The target is the head-tail adaptor protein from an unclassified Caudoviricetes virus.

Target sequence: MKCCDITASQLRHKIEIQRLQEVADDLGGFSTQWVTLKTKRAKVVPMSGRELIHADKIDATAVSRFVIRFDADIIESDRIVLKGKEYNIRSIINIEEENRFNEIMAERGVAQ

Starting binder sequence: SSEADIERFRFLKAELAENERNMAAVKRLFRRTRRLFRRAKRRGDDRKAARLERLLRRYRRRIRSYEQNKKELRDELRDARRRLRR

No experiment stands behind the structures or binding outcomes described here; all are computed predictions.

## Variant 1: N69V

The binder mutation modeled here was N69V, and it appeared to impair binding. In the starting design, N69 on helix 2 hydrogen-bonded to target R69. With valine, the complex could not be modeled reliably, so the cause is uncertain, though a wholly nonpolar side chain may sit poorly beside a charged arginine. The starting design remained the current lead.

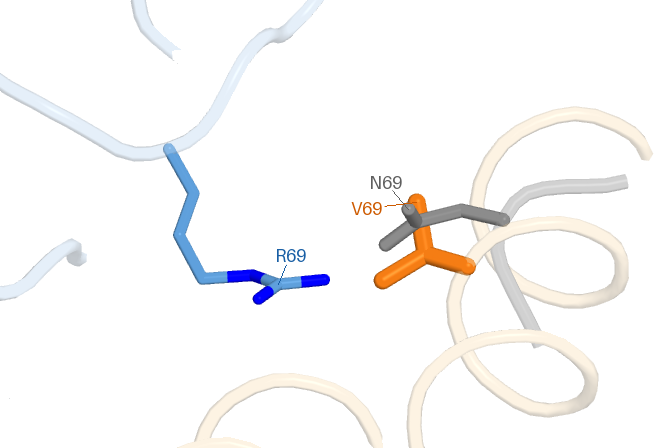
N69V beside target R69, with the old side chain gray, the new one orange and the target residue blue. These views use one predicted model apiece and draw its polar contacts as dashes; the text goes by what most predictions agree on, which may be fewer bonds.

## Variant 2: L55I and E72Q

The model suggested that L55I with E72Q enhanced recognition of the target. On helix 2, isoleucine rested against target E22 and F30 as leucine had, while position 72 only grazed target R69 before and after. Elsewhere, binder R32 lost its hydrogen bond to the target's A24 backbone, and binder K48 lost contact with target G28. These contacts do not explain the gain, and neither mutation can be credited alone. Both were carried forward.

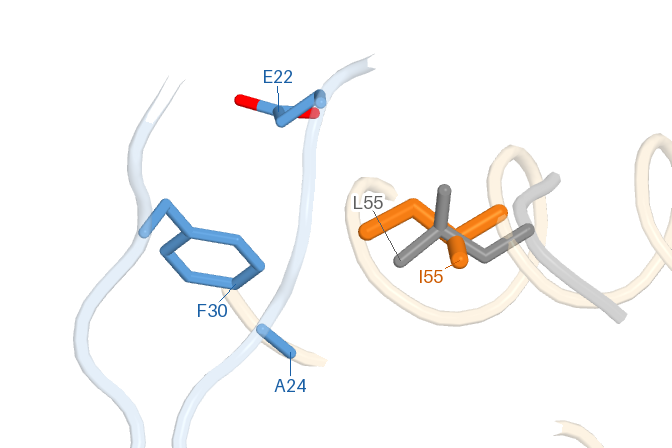
L55I with target E22, A24 and F30.

## Variant 3: E18S

After E18S, predicted affinity was about level with the current lead's. The helix 1 glutamate had only brushed target T39, whereas serine's hydroxyl hydrogen-bonded to its backbone and side chain. Such bonds may only repay the cost of displacing water. E18 was retained.

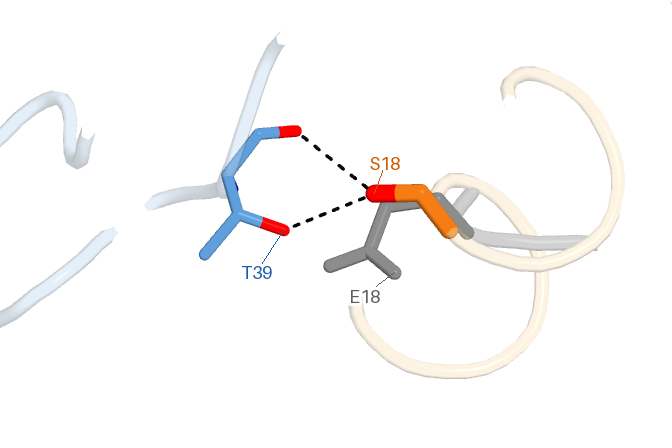
E18S with target T39.

## Variant 4: E15W and L36N

E15W and L36N were evaluated together, giving a predicted binder far looser than the current lead. On helix 1, E15 had formed salt bridges with target K40 and R69, and L36 had lightly touched target A24 and D25. The variant had no dependable placement on the target. Putting a bulky ring where a carboxylate met basic residues is a plausible cause, but L36N may have contributed. Both were dropped.

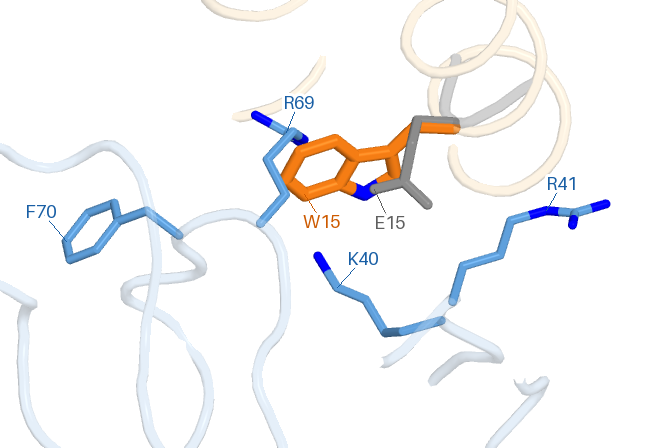
E15W, laid onto the earlier design's pose, with target K40, R41, R69 and F70.

## Variant 5: N22D

With N22D, the design was predicted to rank far above the current lead as a binder. This helix 1 position kept its contact with target K38 and added hydrogen bonds to the backbone and side chain of target T39. Binder E15 also gained a hydrogen bond to the target's R41 backbone. Aspartate is nearly asparagine's size but a stronger hydrogen-bond acceptor, and its charge probably suited this basic strand. The variant became the current lead.

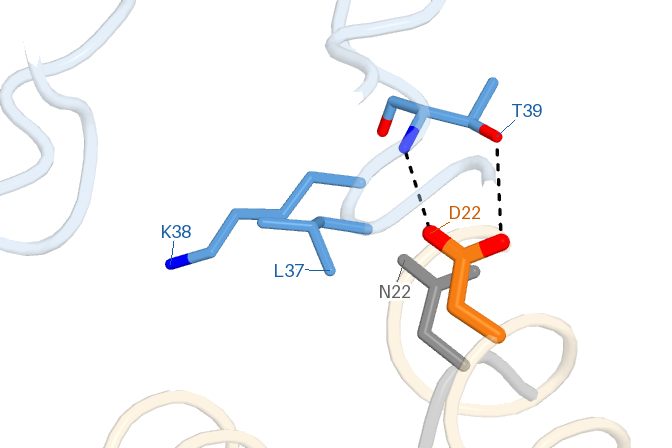
N22D with target L37, K38 and T39.

## Variant 6: N69T and L73D

Modeled next were N69T and L73D, which together appeared to leave binding essentially unaffected. On helix 2, threonine gave up asparagine's hydrogen bond to target R69, while aspartate replaced leucine's packing against that arginine with a salt bridge. Binder E15 gained a salt bridge to the same arginine and contact with target R41. Gains and losses may have canceled, and neither mutation was kept.

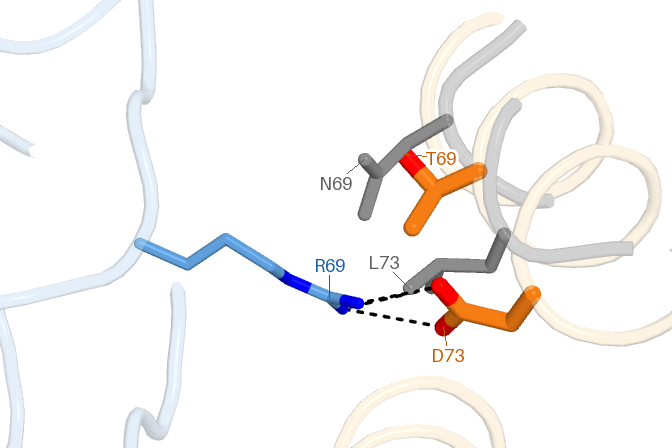
L73D and N69T with target R69.

## Variant 7: R51I

The model suggested that R51I hindered recognition of the target. R51, on helix 2, had lain against target E22 and F30 and formed a salt bridge with that glutamate. Isoleucine kept only the F30 contact. Binder R54 took up a salt bridge with target E22, apparently without making good the loss. Arginine probably suited this site by combining a long aliphatic stem with a charged tip, and it stayed.

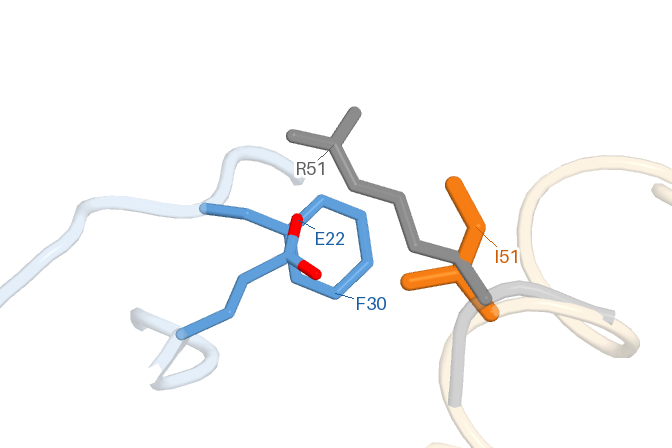
R51I with target E22 and F30.

## Variant 8: E18F

After E18F, the binder showed a predicted gain in affinity over the current lead. In that lead, E18 formed a salt bridge with target K14 and rested on target T39. Phenylalanine spread across target K14, T39, K40 and R41, while binder E7 lost its hydrogen bond to target S9. Lysine and arginine offer nonpolar surface along their stems, and covering it may have outweighed the lost salt bridge. E18F was carried forward.

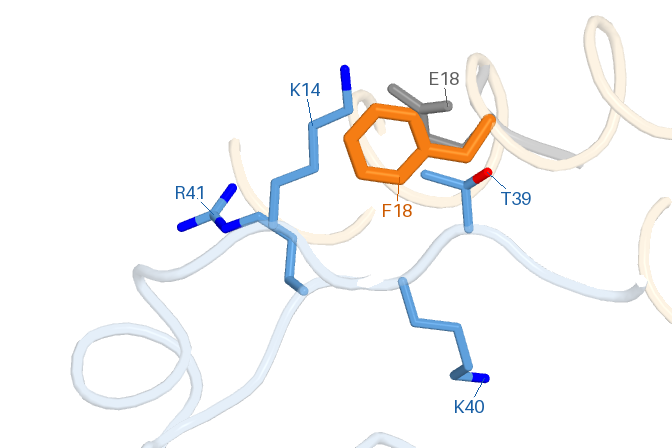
E18F with target K14, T39, K40 and R41.

## Variant 9: R28A

R28A was evaluated, and the result was predicted to bind about as tightly as the current lead. Neither side chain at this helix 1 position made lasting contact with the target, which probably explains the tolerance. Binder R8 gained contact with target A8, without evident benefit. The mutation was not kept.

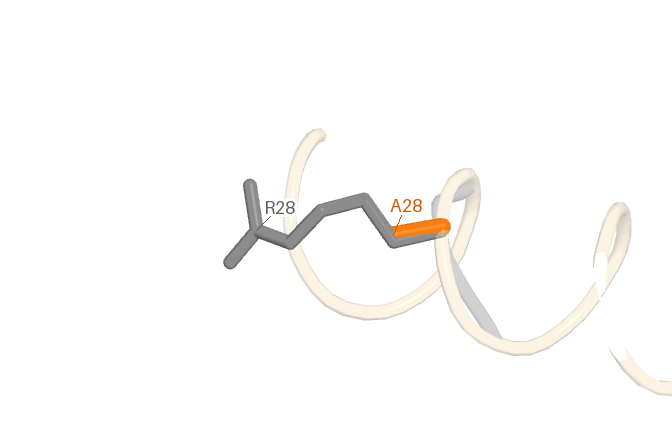
R28A, with no target residue close enough to be drawn.

## Variant 10: R58V and R62H

With R58V and R62H, the design was expected to rank alongside the current lead as a binder. On helix 2, R58 had hydrogen-bonded to target Q21 and the E22 backbone, whereas valine merely skimmed Q21. Histidine preserved R62's hydrogen bond to target Q21 and contact with target L37, but not its bond to the target's T36 backbone. New packing of binder D22 and Y66 against target L37 may have compensated. The lead was unchanged.

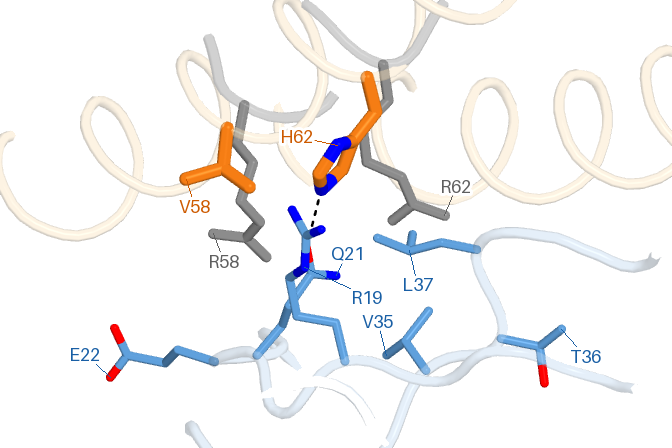
R62H and R58V with target R19, Q21, E22, V35, T36 and L37.

## Variant 11: E7D and R58V

The pair modeled here, E7D and R58V, appeared to make little difference to binding. On helix 1, the shorter aspartate still reached target S9. Valine kept R58's packing against target Q21 but none of its hydrogen bonds, again suggesting that those bonds added little. Neither mutation was adopted.

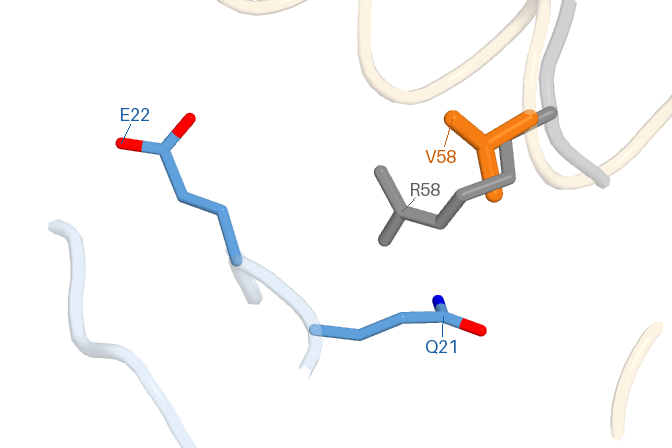
R58V with target Q21 and E22.

## Variant 12: L73Q

The model suggested that L73Q did not appreciably affect recognition. The helix 2 leucine had leaned on target R69, while glutamine found no consistent partner. Binder E15 also lost its salt bridge to target K40, and binder S65 and N69 lost their hydrogen bonds to target D73 and R69, respectively. The contacts do not explain why these losses were tolerated. L73 stayed.

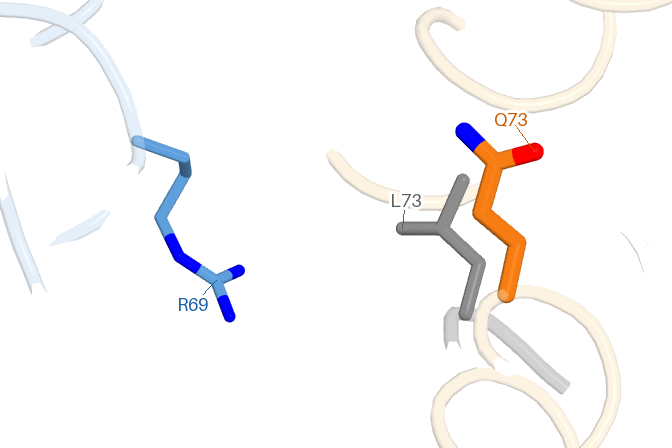
L73Q with target R69.

## Variant 13: L36F

After L36F, computed affinity roughly matched the current lead's. The larger helix 1 side chain settled against target A24, D25 and D26, which leucine had scarcely reached. That largely acidic patch may offer an aromatic ring little reward. L36 was retained.

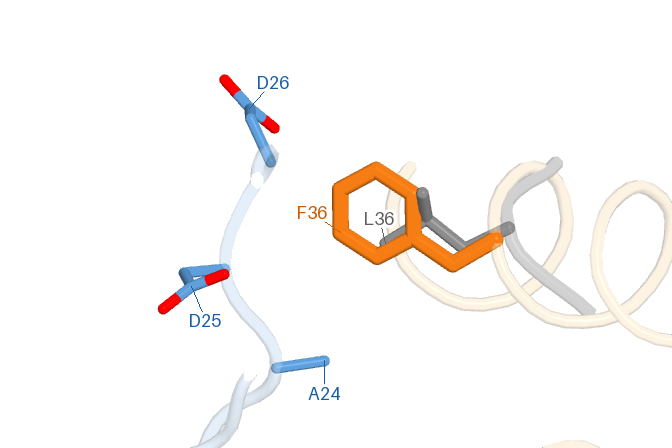
L36F with target A24, D25 and D26.

## Variant 14: D22H

The mutation evaluated was D22H, and it gave a predicted binder far looser than the current lead. Aspartate had contacted target K38 and hydrogen-bonded to target T39; with histidine, no trustworthy bound arrangement emerged. A larger, mostly neutral ring probably could not reproduce the compact carboxylate's fit against this strand. D22 stayed.

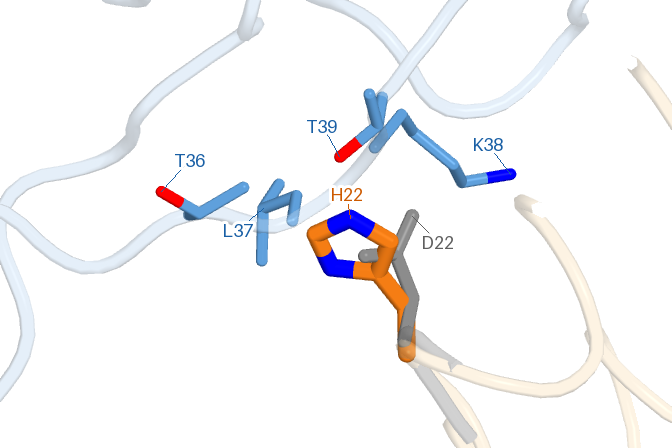
D22H, laid onto the earlier design's pose, with target T36, L37, K38 and T39.

## Variant 15: A14P and E76R

With A14P and E76R, the design was predicted to rank far below the current lead as a binder. Position 14 remained in marginal contact with target R41, but proline may have distorted helix 1. On helix 2, E76R replaced a salt bridge to target R69 with a nearby positive charge. Binder E15 lost its salt bridge to target K40, and binder S65 and N69 lost their hydrogen bonds, although binder E7 gained bonds to target T7 and S9. Either mutation could have been responsible, and both were discarded.

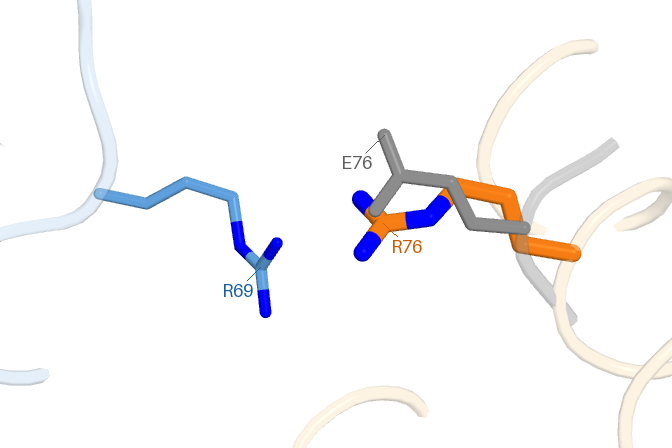
E76R with target R69.

## Variant 16: E7D and N69S

E7D and N69S were modeled together and appeared to leave binding about the same. Binder position 7 kept its contact with target S9. Serine lost asparagine's hydrogen bond to target R69 and only brushed target K38, suggesting that the bond was dispensable with a small polar replacement. Neither mutation was kept.

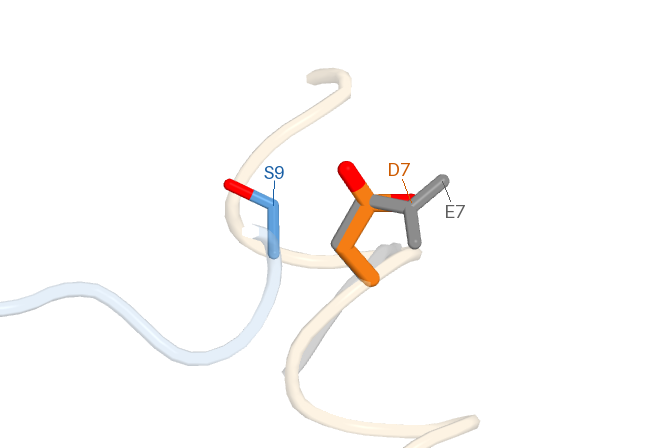
E7D with target S9.

## The resulting design

The best design was variant 8, which carried L55I, E72Q, N22D and E18F. It was predicted to bind far better than the starting design, and its interface was modeled with confidence.

Final binder sequence: SSEADIERFRFLKAELAFNERDMAAVKRLFRRTRRLFRRAKRRGDDRKAARLERILRRYRRRIRSYEQNKKQLRDELRDARRRLRR

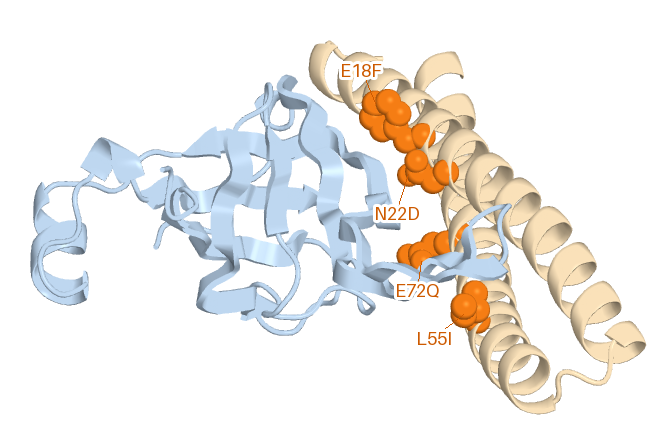
The final complex, with the target pale blue, the binder pale orange and side chains that differ from the start as orange spheres.

## What this target wants from a binder

Along helix 1, the predictions favor acidic and aromatic side chains facing the target's basic K38–R41 strand. The clearest cases are aspartate at binder position 22, hydrogen-bonding to target T39, and phenylalanine at 18, covering that strand and target K14. Binder E15 adds a salt bridge to target K40. Binder F11 contacts target A8, L11, R41 and R69, but was never varied.

Along helix 2, they favor arginine at 51 against target E22 and F30, with aliphatic residues at 52 and 55 sharing that ring. Near target R69, they are consistent with a small polar residue at binder position 69 and an acid at 76. Binder positions 7, 28, 58, 62 and 73 tolerated the substitutions tried, and 36 accepted phenylalanine.

The predictions argue against histidine at 22, isoleucine at 51 and valine at 69. Tryptophan at 15 with asparagine at 36, and proline at 14 with arginine at 76, are also best avoided, though each was assessed only as a pair.